# Fitting an antibody to a charged helical surface

The site on this thiamine-binding protein from Nesterenkonia poses a problem of mixed chemistry. Two helices and a loop present arginines and acidic residues alongside a small nonpolar patch. Covering such a surface strips water from charged groups, a cost the binder has to repay.

Target sequence: MLVAFSVAPATADTPEGSVSAAVAEAVRIVRASGLPHETTSMFTTLEGEWDEVFEVIRRATDAVTAVSSRVSLVIKADIRPGFTHQLTEKVTRLEQQLNRE

Starting antibody Fv: VH: QVQLQESGPGLVAPSQSLSITCTVSGFSLTSYWVNWVRQPPGKGLEWLGMIWDSGRTSYNSALKSRLSISKDNSKSQVFLKMNSLHTDDTARYYCAREESFEIAYWGQGTTLTVSS VL: DIVLTQSPASLSASVGETVTITCRASGNIFGLLAWYQQKQGKSPQLLVYSMYKLADGVPSRFSGSGSGTQYSLKINSLQPEDFGSYYCQHQNLFSSTFGGGTKLEIK

Antibody residues are marked HC for heavy chain or LC for light chain, and unmarked residues belong to the target. Numbering runs sequentially along each chain. All structures and binding effects here come from computation, not measurement.

At the start, the heavy chain faces the helix bearing D51, E52, E55 and R59. The light chain covers the stretch from E25 to L35, and its CDR3 reaches across to both helices.

## 1. LC F30→Y

The swap LC F30→Y ranks better than the starting design. The phenylalanine in CDR-L1 lies against R31, while the tyrosine also reaches A32. Slightly wider coverage of the helix may explain the gain, and this becomes the best design so far.

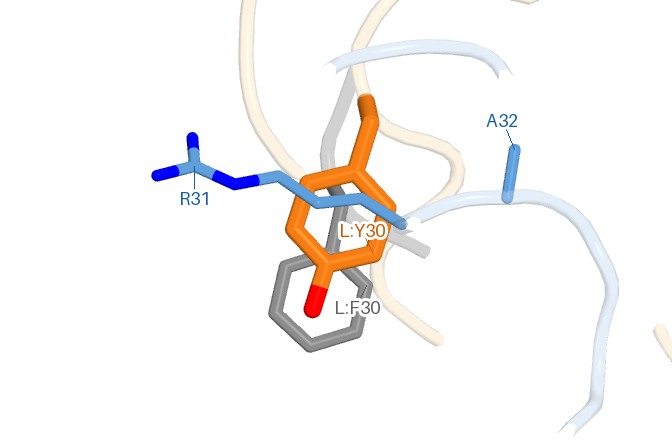
LC F30→Y beside target R31 and A32, with the old side chain gray, the new one orange and the target's residues blue. Throughout, dashed lines are the polar contacts of just the one model drawn; the text goes by what most predictions agree on, which may be fewer bonds.

## 2. HC R56→Y, HC F101→W, LC Y30→H, LC L32→V

With these four swaps, computed binding goes down. The light-chain positions keep their partners, and HC W101 adds S33 to its contact with R59. In CDR-H2, however, HC Y56 offers nothing in place of the arginine's salt bridges to D51 and E52. That loss is the likeliest cause, though it is not isolated. Mutant 1 stays.

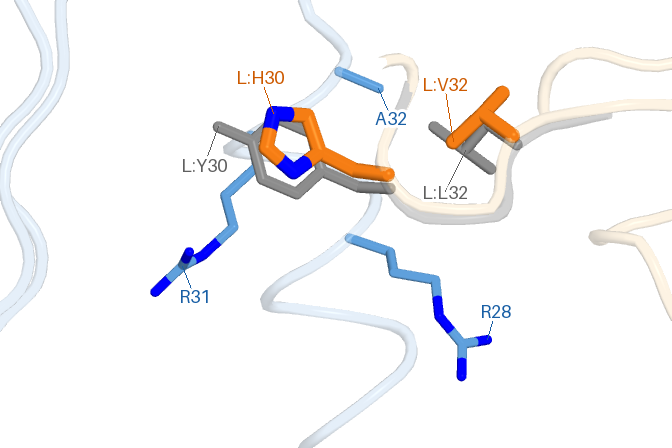
LC Y30→H and LC L32→V near target R28, R31 and A32, with the old binder laid onto the new pose.

## 3. HC R56→S, LC Y30→V, LC G31→A

This mutant ranks far worse than mutant 1 and is dropped. The model cannot place it reliably, so only the old contacts offer clues. Serine lacks the charge that pairs HC R56 with D51 and E52, and valine lacks the ring that covers R31 and A32. LC G31 only grazes R28 beforehand.

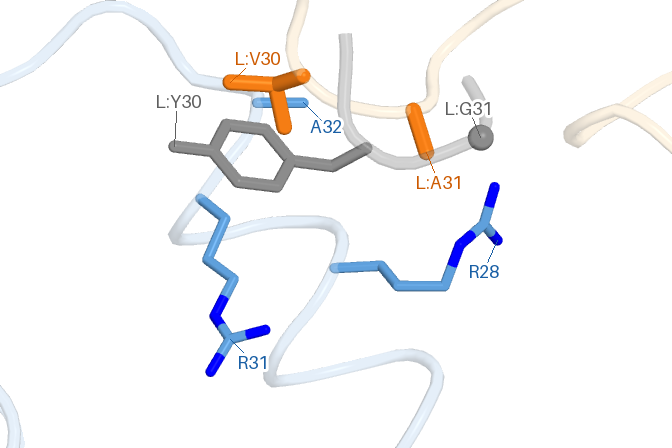
LC Y30→V and LC G31→A near target R28, R31 and A32, with the mutant laid onto the earlier pose.

## 4. HC F101→W, LC H90→F, LC L93→I

Computed binding goes up with this trio, making it the best design so far. HC W101 in CDR-H3 stays against R59 and extends to I29, spanning both helices. In CDR-L3, LC F90 meets A32, where histidine had no lasting contact. LC I93 keeps L35, E52 and V56 but leaves S33 and E55. Better burial of the nonpolar patch is a plausible joint effect.

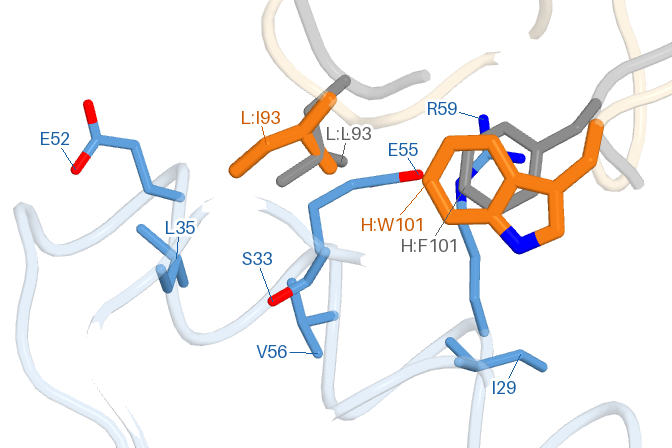
LC L93→I and HC F101→W among target I29, L35, E52, V56 and R59.

## 5. HC W52→R, HC W101→V, LC L32→G

By the model, this mutant is far less likely to bind, so mutant 4 stays. HC R52 forms salt bridges with D51 and E52 but gives up the tryptophan's broad face against D51 and E55. HC V101 no longer reaches I29, and both LC G32 and the unchanged LC F90 lose A32. The new ion pairs apparently cannot repay so much lost packing.

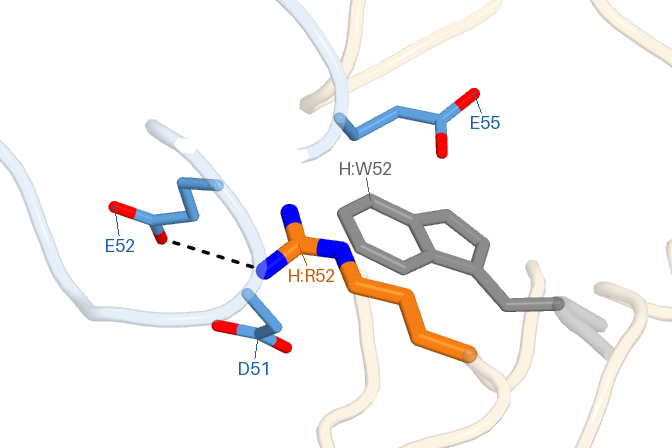
HC W52→R beside target D51, E52 and E55.

## 6. LC I93→L

Reverting with LC I93→L leaves the ranking about the same. Leucine regains S33 and E55, with a main-chain hydrogen bond to S33, while HC W52 comes away from E55. This suggests that mutant 4 owes its gain to one or both of its other swaps. Isoleucine is retained.

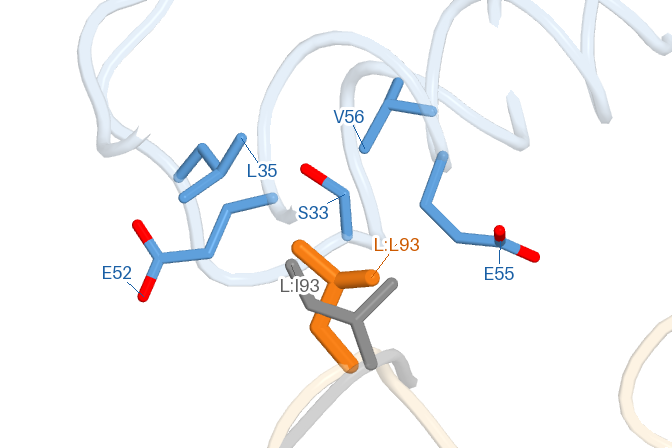
LC I93→L among target S33, L35, E52, E55 and V56.

## 7. LC I93→T

Computed binding hardly moves with LC I93→T. Threonine trades the packing against L35, E52 and V56 for hydrogen bonds to the S33 backbone, and HC W101 also picks up S33. Polar contacts seem able to stand in for nonpolar ones here. Mutant 4 remains the best design so far.

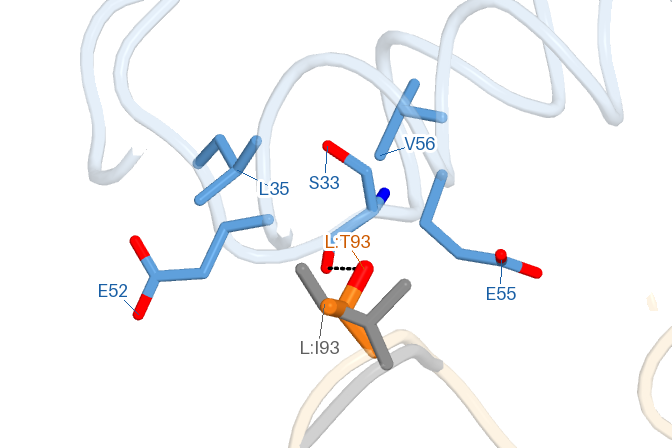
LC I93→T with target S33, L35, E52, E55 and V56.

## 8. LC L32→V, LC I93→Y

This pair ranks far worse and is discarded, with no trustworthy pose to inspect. LC V32 still reaches A32 in mutant 2, so suspicion falls more on the tyrosine, which may be too bulky for isoleucine's place against L35, E52 and V56. Neither swap is tested alone.

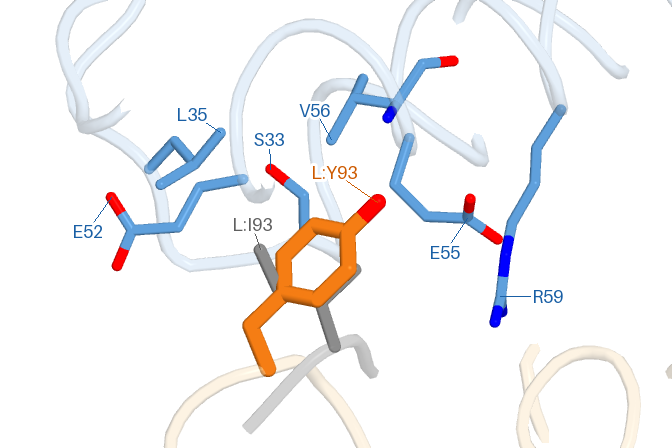
LC I93→Y near target S33, L35, E52, E55, V56 and R59.

## 9. LC N92→G

LC N92→G alone sends computed binding sharply down. The asparagine rests against S33, and without it the model finds no convincing placement. That modest contact hardly explains so large a fall. Glycine may also loosen CDR-L3, unsettling the neighbors that grip L35. The asparagine stays.

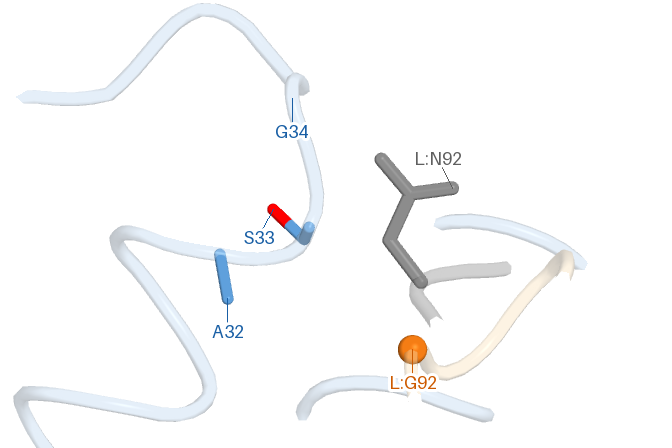
LC N92→G beside target A32, S33 and G34.

## 10. LC S50→N

With LC S50→N, the antibody is about as likely to bind as before, by the model. Both residues hydrogen-bond from CDR-L2 to E25, so one small polar donor simply replaces another. The swap is not carried forward.

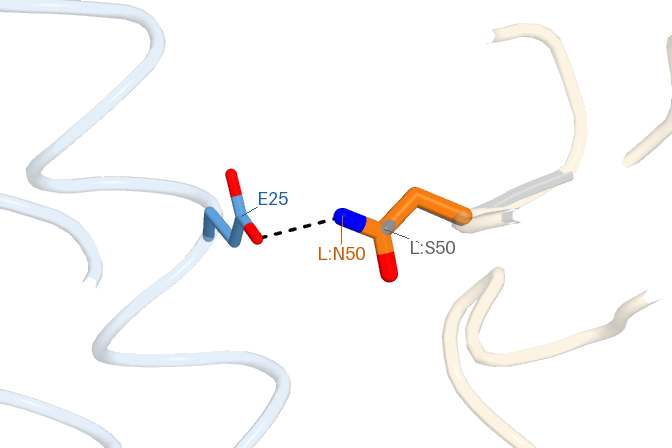
LC S50→N beside target E25.

## 11. HC E102→S, LC G31→D, LC L32→M, LC Q91→M

Together these swaps rank better than mutant 4, and all are kept. LC D31 lies along R28 and forms a salt bridge with it, where glycine had no consistent partner. LC M32 keeps leucine's contact with A32, and the other two positions make no steady contact before or after. The new charge pair is the most visible explanation, although its share cannot be separated.

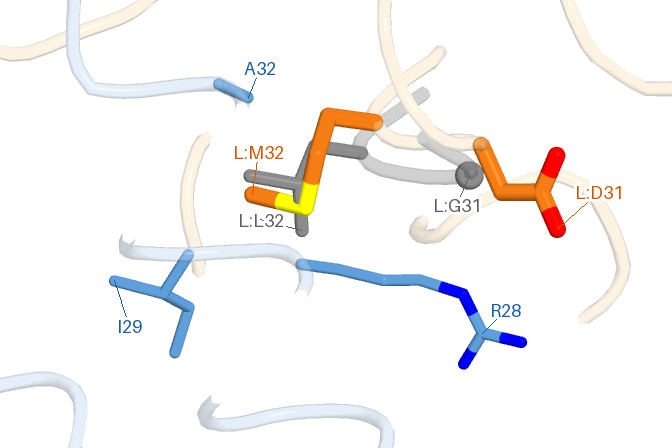
LC L32→M and LC G31→D near target R28, I29 and A32.

## 12. LC S50→P, LC S95→G

Computed binding goes up with this pair, giving a new best design so far. Neither position holds the target before or after. Elsewhere, though, LC Y30 gains a backbone hydrogen bond to R28, and LC M51 settles against E25 and R28. Proline restricts a backbone and glycine frees it, so the effect probably works through loop shape.

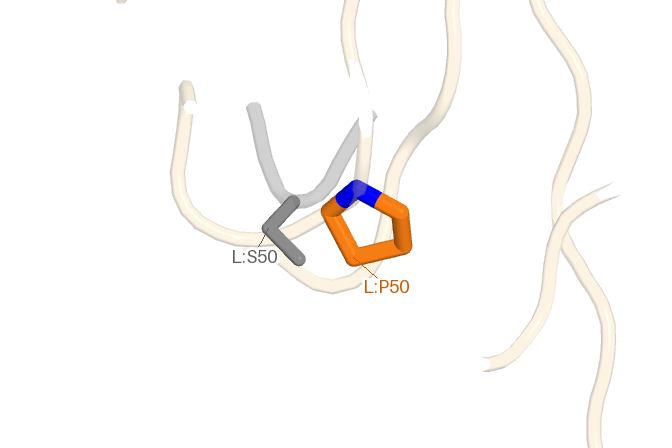
LC S50→P, with no target residue close enough to be drawn.

## 13. HC S100→N, LC Y30→K, LC D31→I

This mutant ranks far worse, and mutant 12 stands. LC K30 brings positive charge close to R31 and loses the backbone hydrogen bond to R28. LC I31 still touches R28 but cannot form a salt bridge. LC M32 also loses R28, and LC N92 its hydrogen bond to the A32 backbone. HC position 100 only brushes R59 either way, so a charge mismatch in CDR-L1 seems the main fault.

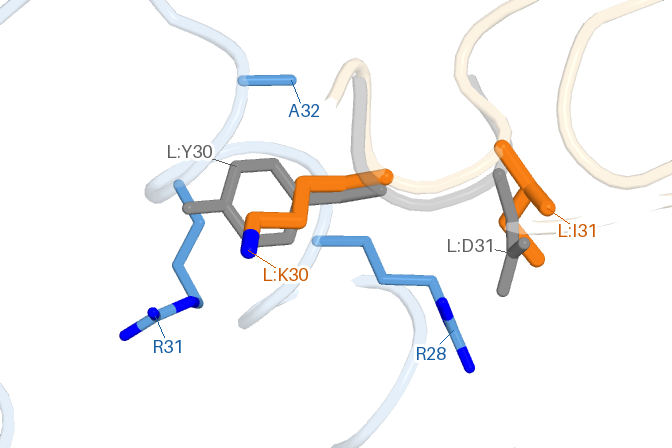
LC Y30→K and LC D31→I near target R28, R31 and A32.

## 14. LC K53→I

LC K53→I leaves computed binding essentially level. The salt bridge to E25 disappears, and isoleucine finds no replacement partner. That ion pair may gain little more than it costs in lost hydration. The lysine is retained.

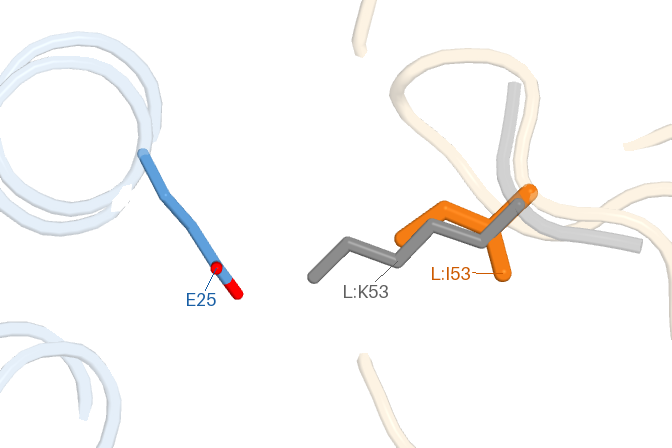
LC K53→I near target E25.

## 15. HC W52→N, HC E98→A, HC W101→E, LC F94→H

The model finds this mutant much less likely to bind, and it is set aside without a dependable pose. The swaps remove HC W52 from D51 and E55, HC W101 from I29 and R59, and LC F94 from G34, L35 and E52. The salt bridge from HC E98 to R59 goes too. Replacing large nonpolar faces with polar groups is probably costly, but the blame cannot be divided.

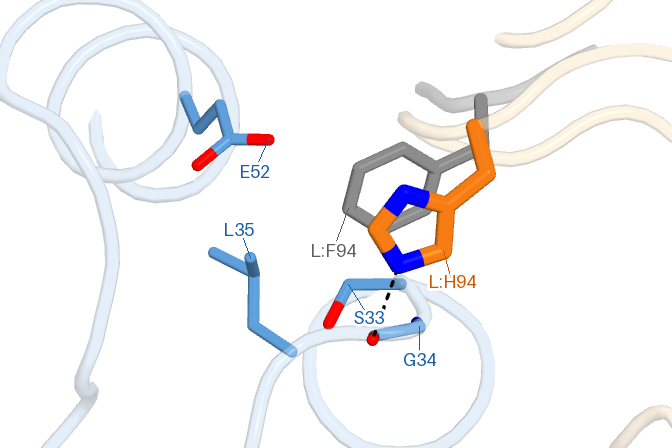
LC F94→H beside target S33, G34, L35 and E52.

## 16. HC W52→N, LC I93→R

Computed binding falls steeply with these two swaps, and neither is kept. The placement is too uncertain to read new contacts. Asparagine cannot match the tryptophan's surface against D51 and E55, and arginine may be too long for the space by L35 and V56, despite the nearby acids.

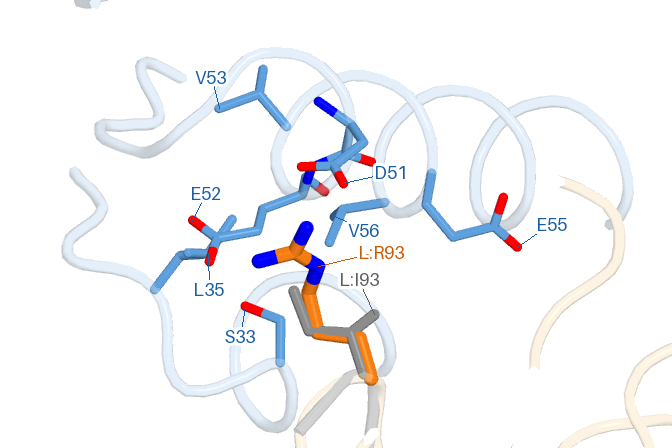
LC I93→R near target L35, D51, E52, E55 and V56, with the mutant laid onto the earlier pose.

## The resulting design

The overall best is mutant 12, which ranks far better than the start and has a confidently predicted interface. It carries HC F101→W and HC E102→S, plus the LC swaps F30→Y, G31→D, L32→M, S50→P, H90→F, Q91→M, L93→I and S95→G.

Final sequence: VH: QVQLQESGPGLVAPSQSLSITCTVSGFSLTSYWVNWVRQPPGKGLEWLGMIWDSGRTSYNSALKSRLSISKDNSKSQVFLKMNSLHTDDTARYYCAREESWSIAYWGQGTTLTVSS VL: DIVLTQSPASLSASVGETVTITCRASGNIYDMLAWYQQKQGKSPQLLVYPMYKLADGVPSRFSGSGSGTQYSLKINSLQPEDFGSYYCQFMNIFGSTFGGGTKLEIK

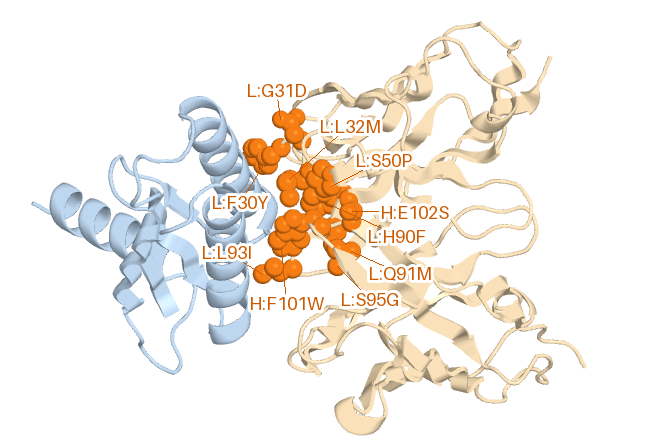
The whole final complex, with the target pale blue, the binder pale orange and side chains that differ from the start as orange spheres.

## What this target wants

The predictions favor complementary charges around a well-covered nonpolar patch. HC R56 pairs with D51 and E52, HC E98 with R59, and LC D31 with R28, while the bridge from LC K53 to E25 looks dispensable. Aromatic side chains supply much of the packing: HC W33 and HC W52 on E55, HC W101 between I29 and R59, LC Y30 along R28 and R31, and LC F94 on G34 and L35. LC M32 and LC F90 cover A32. Most of these preferences are inferred from contacts and combined swaps.

In CDR-L3, the model favors keeping LC N92 and accepts isoleucine, leucine or threonine at LC 93. It clearly disfavors glycine at LC 92. With less certainty about each swap, it also argues against very large residues at LC 93, positive charge at LC 30, losing HC R56 or LC D31, and replacing HC W52 or HC W101 with non-aromatic side chains.